A minibinder against YjbR from Actinomycetota

The binder covered a surface of the YjbR protein where several strands meet their neighbouring loops. Methionines and aromatic side chains make a greasy patch there, with arginines around its rim. The structures and outcomes below were all computed, and none was measured.

Target sequence: MATAQELYDDLIAEHLTRPEVSVGRMLHADGLKVGGKVYAFFSRDRVVLKLPAARAGELVGEGTAEVVRMGSRQMREWVALREPDEVVWRSLMEEAASYVESLGR

Starting binder, 91 residues: MPERLAGLSPEEKQAFLDALVRAADRMGRLELLPMRFPRLERIVRNAEGEDALEEVFDELRRIYGPEFPEFRRLFEEEFERLRREARRRRQ

At the start, the binder's first helix lay against a target loop, with Asp18 hydrogen bonded to target Ser72, Val21 against Met70 and Arg73, and Asp25 in a salt bridge with Arg73. The second helix covered the greasy patch, where binder Leu30, Leu33, Pro34 and Phe37 gathered around target Met70. Each trial made its swaps on the template, meaning the best design so far. Swaps always name binder residues.

Trial 1 combined Pro38Phe and Arg62Glu, and the modelled interface was plausibly more stable. Pro38, in the second helix, had rested on target Ser43. The larger phenyl ring reached target Phe41, Arg44, Val68 and Arg69, while Glu62, in the third helix, only grazed target Arg25. Binder Glu41 lost its salt bridge to target Arg44, and binder Phe37 left Gly71. The broader packing probably outweighed these losses, although neither swap was tested alone. Both entered the template.

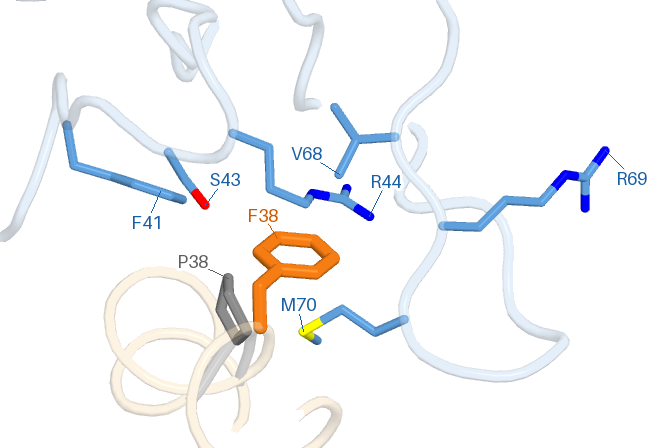
Pro38Phe near target Phe41, Arg44, Val68 and Arg69, with the old side chain gray, the new one orange and target residues blue. The close-ups each come from a single predicted structure, whose polar contacts are dashed; some don't hold up in repeat predictions, and the text doesn't count them.

Trial 2, Gln14Glu with Met35Ile, was predicted to make the binder stick less tightly. Met35 had lain against target Met26, Gly31, Val38 and Phe41. Isoleucine kept Val38 and Phe41 but traded the others for Ala29, and position 14 lost its faint touch on target Gly71 and Ser72. Binder Phe38 slipped off target Arg69, though other contacts appeared, including the Glu41 salt bridge. These mixed changes gave no clear cause, and the template stayed.

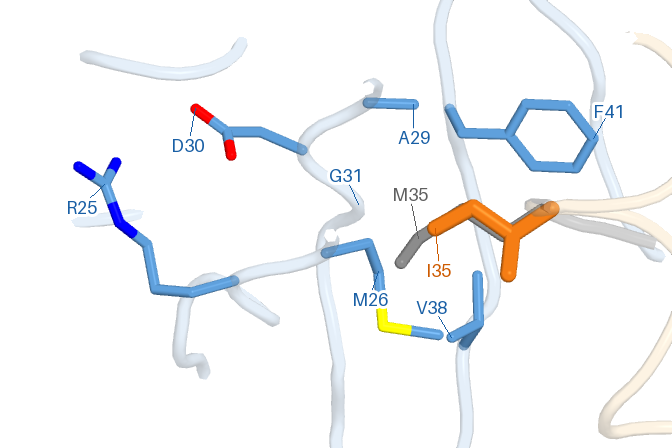
Met35Ile among target Met26, Ala29, Gly31, Val38 and Phe41.

With Asp18Gln, Leu30Lys and Glu41Arg applied in trial 3, predicted binding was greatly reduced. The variant had no reliable placement on the target, so only the old contacts offered clues. Leu30 had packed against target Met70 and Met75, and a lysine there would bring positive charge to a greasy spot near Arg73. Glutamine might also have disturbed the hydrogen bonds to target Ser72.

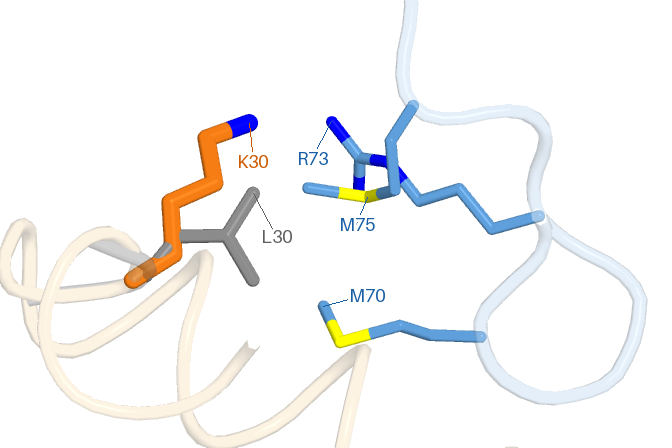
Leu30Lys laid onto the template's pose, beside target Met70, Arg73 and Met75.

Trial 4 modelled Val21Tyr and Phe38Tyr, which appeared to impair binding severely. No dependable pose emerged. Val21 had fitted against target Met70 and Arg73, where a tyrosine may have been too bulky. At position 38, the added hydroxyl would have needed room and a polar partner near target Phe41 and Val68. Either swap could have been responsible.

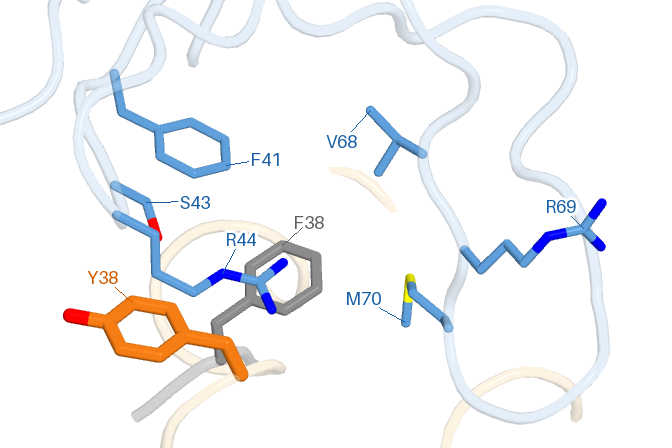
Phe38Tyr beside target Phe41, Arg44, Val68 and Arg69.

In trial 5, the Met35Glu and Glu59Gln variant was computed to bind about as well as the template. Glu35 still packed on target Phe41 and made a hydrogen bond to the backbone of Gly31, but it left Met26 and Val38 and sat near the like charge of target Asp30. Gains and costs may have cancelled. Position 59 had no lasting contact in either form, and neither swap was kept.

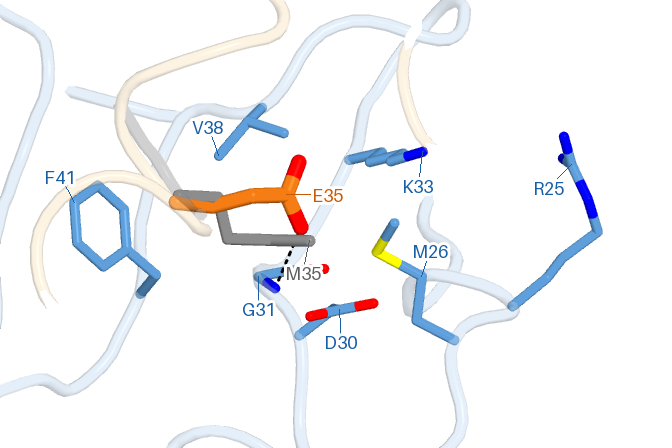
Met35Glu near target Asp30, Gly31 and Phe41.

After Asp18Gln, Phe38Asp and Ile63Trp in trial 6, the predicted interface was far less stable, and the binder could not be placed with confidence. Despite the nearby arginines, a short, charged aspartate would hardly replace the ring's packing on target Phe41 and Val68. The Ser72 hydrogen bonds were also at risk, and Ile63 had made no regular target contact, so the cause remained unresolved.

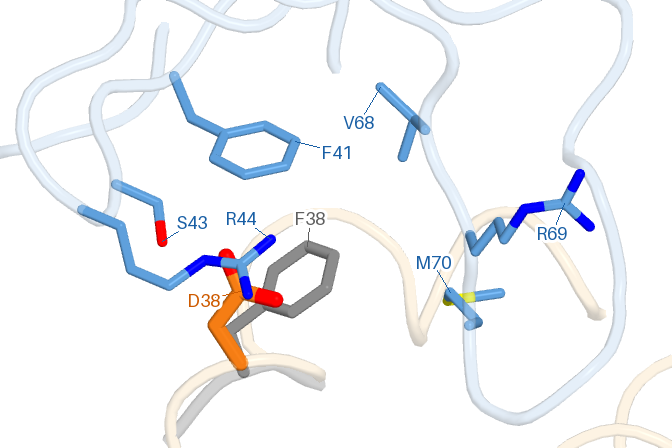
Phe38Asp laid onto the template's pose, near target Phe41, Arg44, Val68 and Arg69.

Trial 7 paired Asp25Asn with Leu30Phe, which was expected to make the binder stick much less tightly. Its pose was uncertain. Asparagine removed the charge that had paired with target Arg73, and a rigid ring may have fitted poorly where leucine had met target Met70 and Met75.

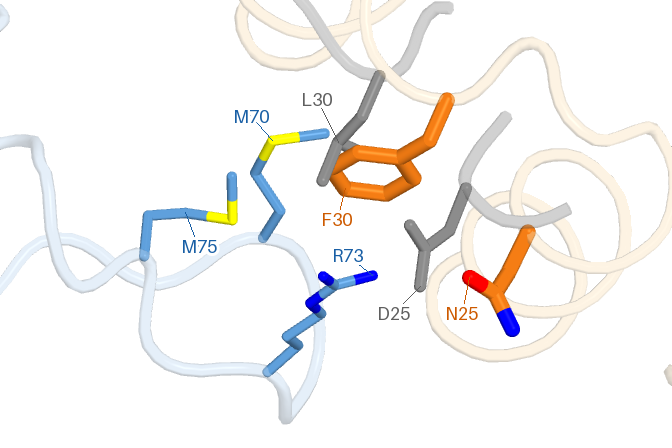
Leu30Phe and Asp25Asn beside target Met70, Arg73 and Met75.

With Leu33Tyr, Pro34Leu and Met35Trp in trial 8, computed binding fell sharply. Tyr33 lost the leucine's contact with target Met70. Leu34 kept the proline's partners, target Phe41, Met70 and Trp78, and Trp35 kept Met26, Val38 and Phe41 but left Gly31. Binder Leu30 reached target Arg73 and binder Glu31 formed a salt bridge with target Lys50, yet Phe38 came off Arg69. The new rings may have unsettled the helix's fit.

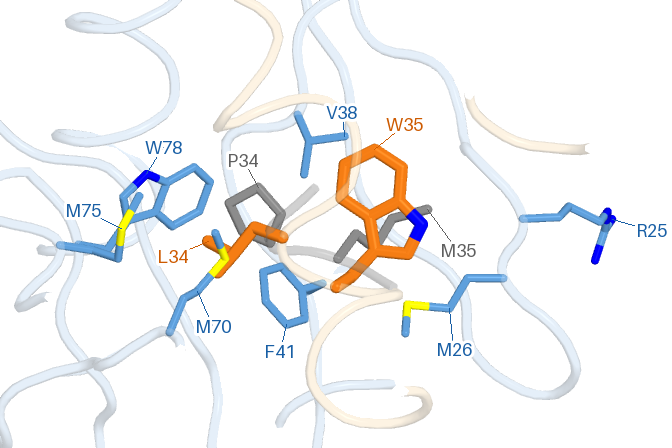
Met35Trp and Pro34Leu against target Met26, Val38, Phe41, Met70 and Trp78.

Trial 9 modelled Leu30Ala and Phe37Leu, and the pair appeared to weaken binding greatly, leaving no trustworthy pose. Both original side chains had touched target Met70, and Leu30 had also covered Met75. Shrinking them together probably stripped away too much nonpolar contact.

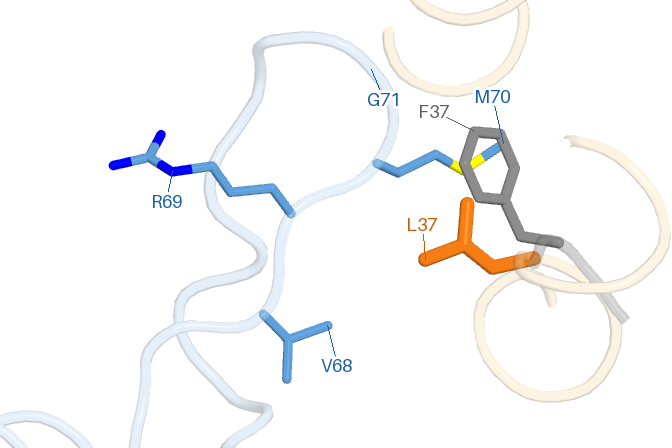
Phe37Leu beside target Val68, Arg69, Met70 and Gly71.

The Asp18Asn and Arg36Leu variant of trial 10 was a weaker predicted binder than the template. Asp18 had hydrogen bonded to both the backbone and the side chain of target Ser72, whereas asparagine kept only the backbone bond. Arg36 had merely brushed target Arg25, and leucine found no steady partner. The lost hydrogen bond seemed the likelier cause, though it was not isolated.

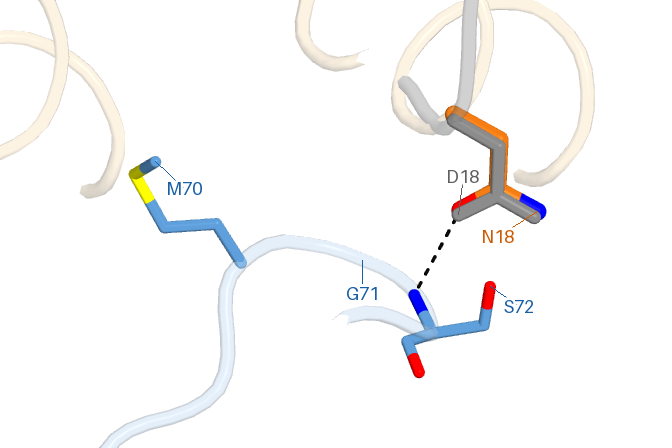
Asp18Asn beside target Met70, Gly71 and Ser72.

After Met35Val and Arg36His in trial 11, the modelled interface was plausibly more stable. Valine held on to target Val38 and Phe41 and gained Ala29, while histidine settled on Met26, which the methionine had previously covered. Ile35 had made the same contacts as Val35 in a less successful variant, so the benefit may have come from His36 or from valine's smaller size. Both swaps were carried forward.

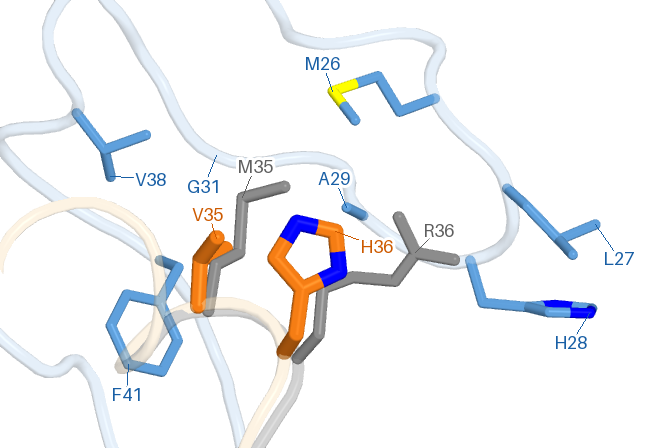
Met35Val and Arg36His near target Met26, Ala29, Val38 and Phe41.

Trial 12 brought together Pro34Leu, Pro66Asp and Ala86Leu, which were predicted to make the binder stick more tightly. Leu34 retained target Phe41, Met70 and Trp78 and extended to Met75. Binder Glu31 gained packing and a salt bridge with target Lys50 and a hydrogen bond to Trp78, while binder Phe38 left target Phe41 and Val68. Position 66, in a loop, and position 86, in the fourth helix, had no steady target contacts. Fuller packing at 34 was a reasonable explanation, although the same leucine had not rescued trial 8. All three swaps joined the template.

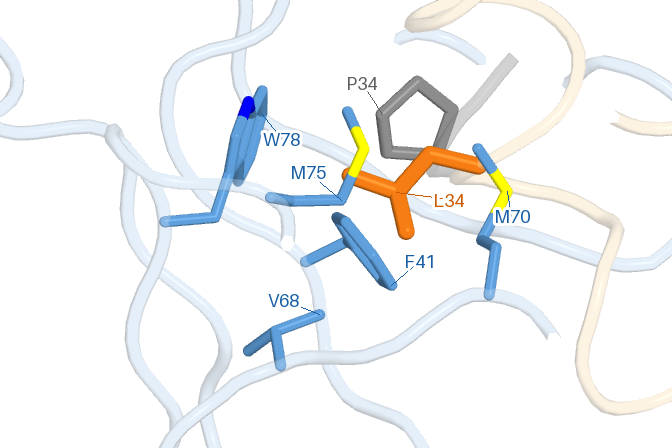
Pro34Leu among target Phe41, Met70, Met75 and Trp78.

With Leu30Glu and Glu59Ile applied in trial 13, predicted binding was much reduced. Glu30 stayed against target Met75 and added a salt bridge to Arg73. Ile59 packed on target Leu27, which the glutamate had only skimmed, and binder Phe37 regained Gly71. However, binder Glu31 lost its hold on target Lys50 and Trp78. That loss, or the cost of placing a charge against methionine, may have outweighed the new contacts.

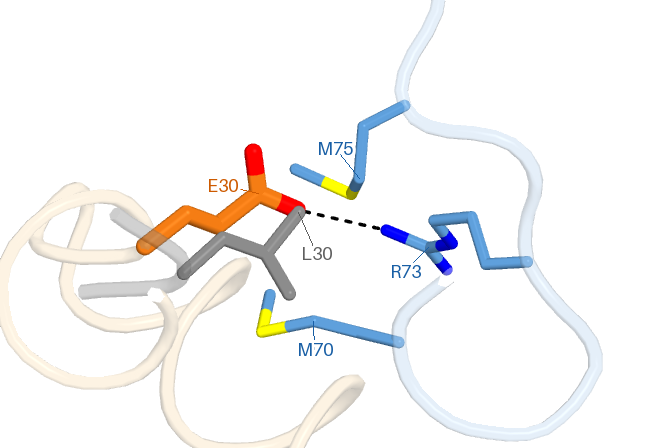
Leu30Glu beside target Met70, Arg73 and Met75.

Trial 14 modelled Glu31Met and Glu59Tyr, which appeared to impair binding heavily. No convincing pose was found. Methionine could not reproduce the salt bridge to target Lys50 and was a poor substitute in the hydrogen bond to Trp78, even if it removed a like charge near Glu77. Tyrosine might also have crowded target Leu27 and His28.

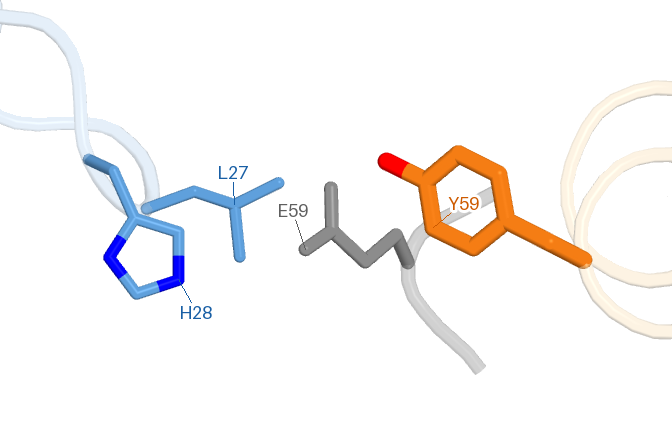
Glu59Tyr laid onto the template's pose, near target Leu27 and His28.

In trial 15, the Asp18Leu and Phe37Ile variant was a far weaker predicted binder, again without a settled pose. A leucine side chain could not hydrogen bond to target Ser72, and isoleucine offered no flat ring to lay against target Met70. Both losses probably counted, but they could not be separated.

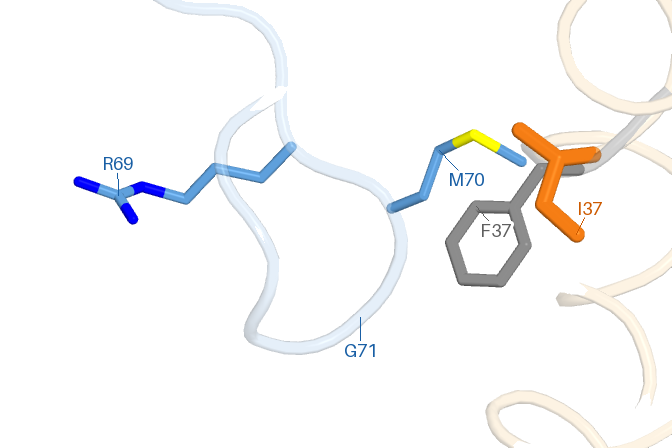
Phe37Ile beside target Arg69, Met70 and Gly71.

After Leu34Phe and Val35Ser in trial 16, the computed interface was far less stable. Phe34 kept all the leucine's partners and added target Val68, but Ser35 gave up target Val38 and Phe41 and scarcely reached Leu27. Packing also disappeared between binder Glu31 and target Lys50, Phe38 and Arg69, and Glu62 and Leu27. The ring may have wedged the helix outward, or serine may have left a gap.

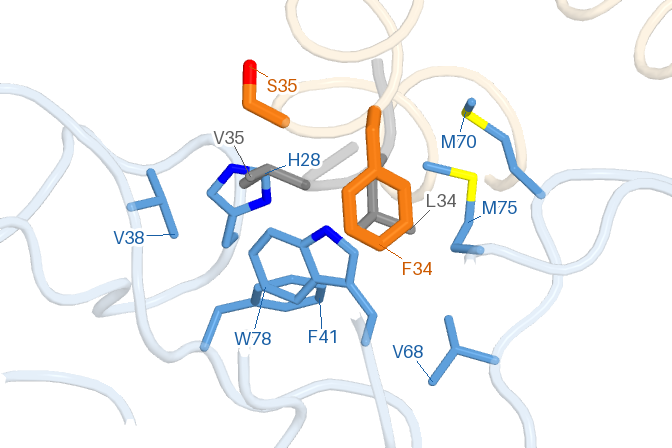
Leu34Phe and Val35Ser near target Val38, Phe41, Val68, Met70 and Trp78.

The best design overall came from trial 12 and carried Pro34Leu, Met35Val, Arg36His, Pro38Phe, Arg62Glu, Pro66Asp and Ala86Leu. Its modelled interface was confident, and its predicted binding was far better than at the start.

Final binder: MPERLAGLSPEEKQAFLDALVRAADRMGRLELLLVHFFRLERIVRNAEGEDALEEVFDELREIYGDEFPEFRRLFEEEFERLRRELRRRRQ

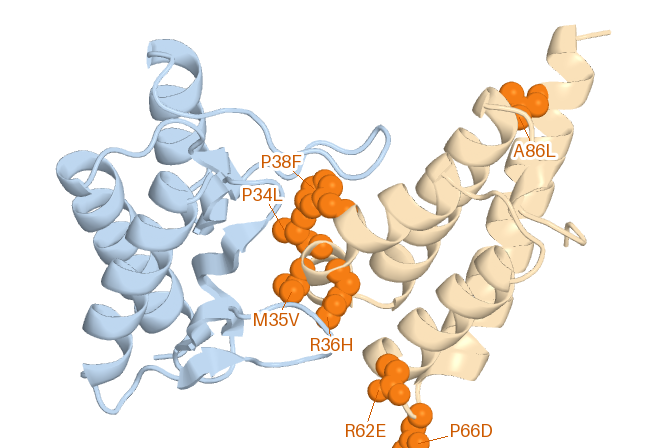
The whole final complex, with the target pale blue, the binder pale orange and the side chains that differ from the start as orange spheres.

For this target, the predictions favored a nonpolar second helix fitted closely over Phe41, Met70, Met75 and Trp78. On the binder, that meant leucines at 30, 33 and 34, valine at 35 and phenylalanine at 37, with Val21 joining from the first helix and Phe38 against target Arg44 and Arg69. Around this core they favored acids: binder Asp18 at target Ser72, Asp25 at Arg73, and Glu31 at Lys50 and Trp78. At the edge, binder His36 covered target Met26 and Leu27, helped by Leu32, Glu62 and Ile63, while binder Arg39 hydrogen bonded to the backbone of target His28.

Because swaps always came in groups, the cautions are inferences. The predictions argued against removing those acids, charging or resizing position 30, shrinking Phe37, making 38 more polar, or forcing aromatic rings into 21 and 33 to 35. A new salt bridge or extra contact did not rescue variants that lost established contacts elsewhere.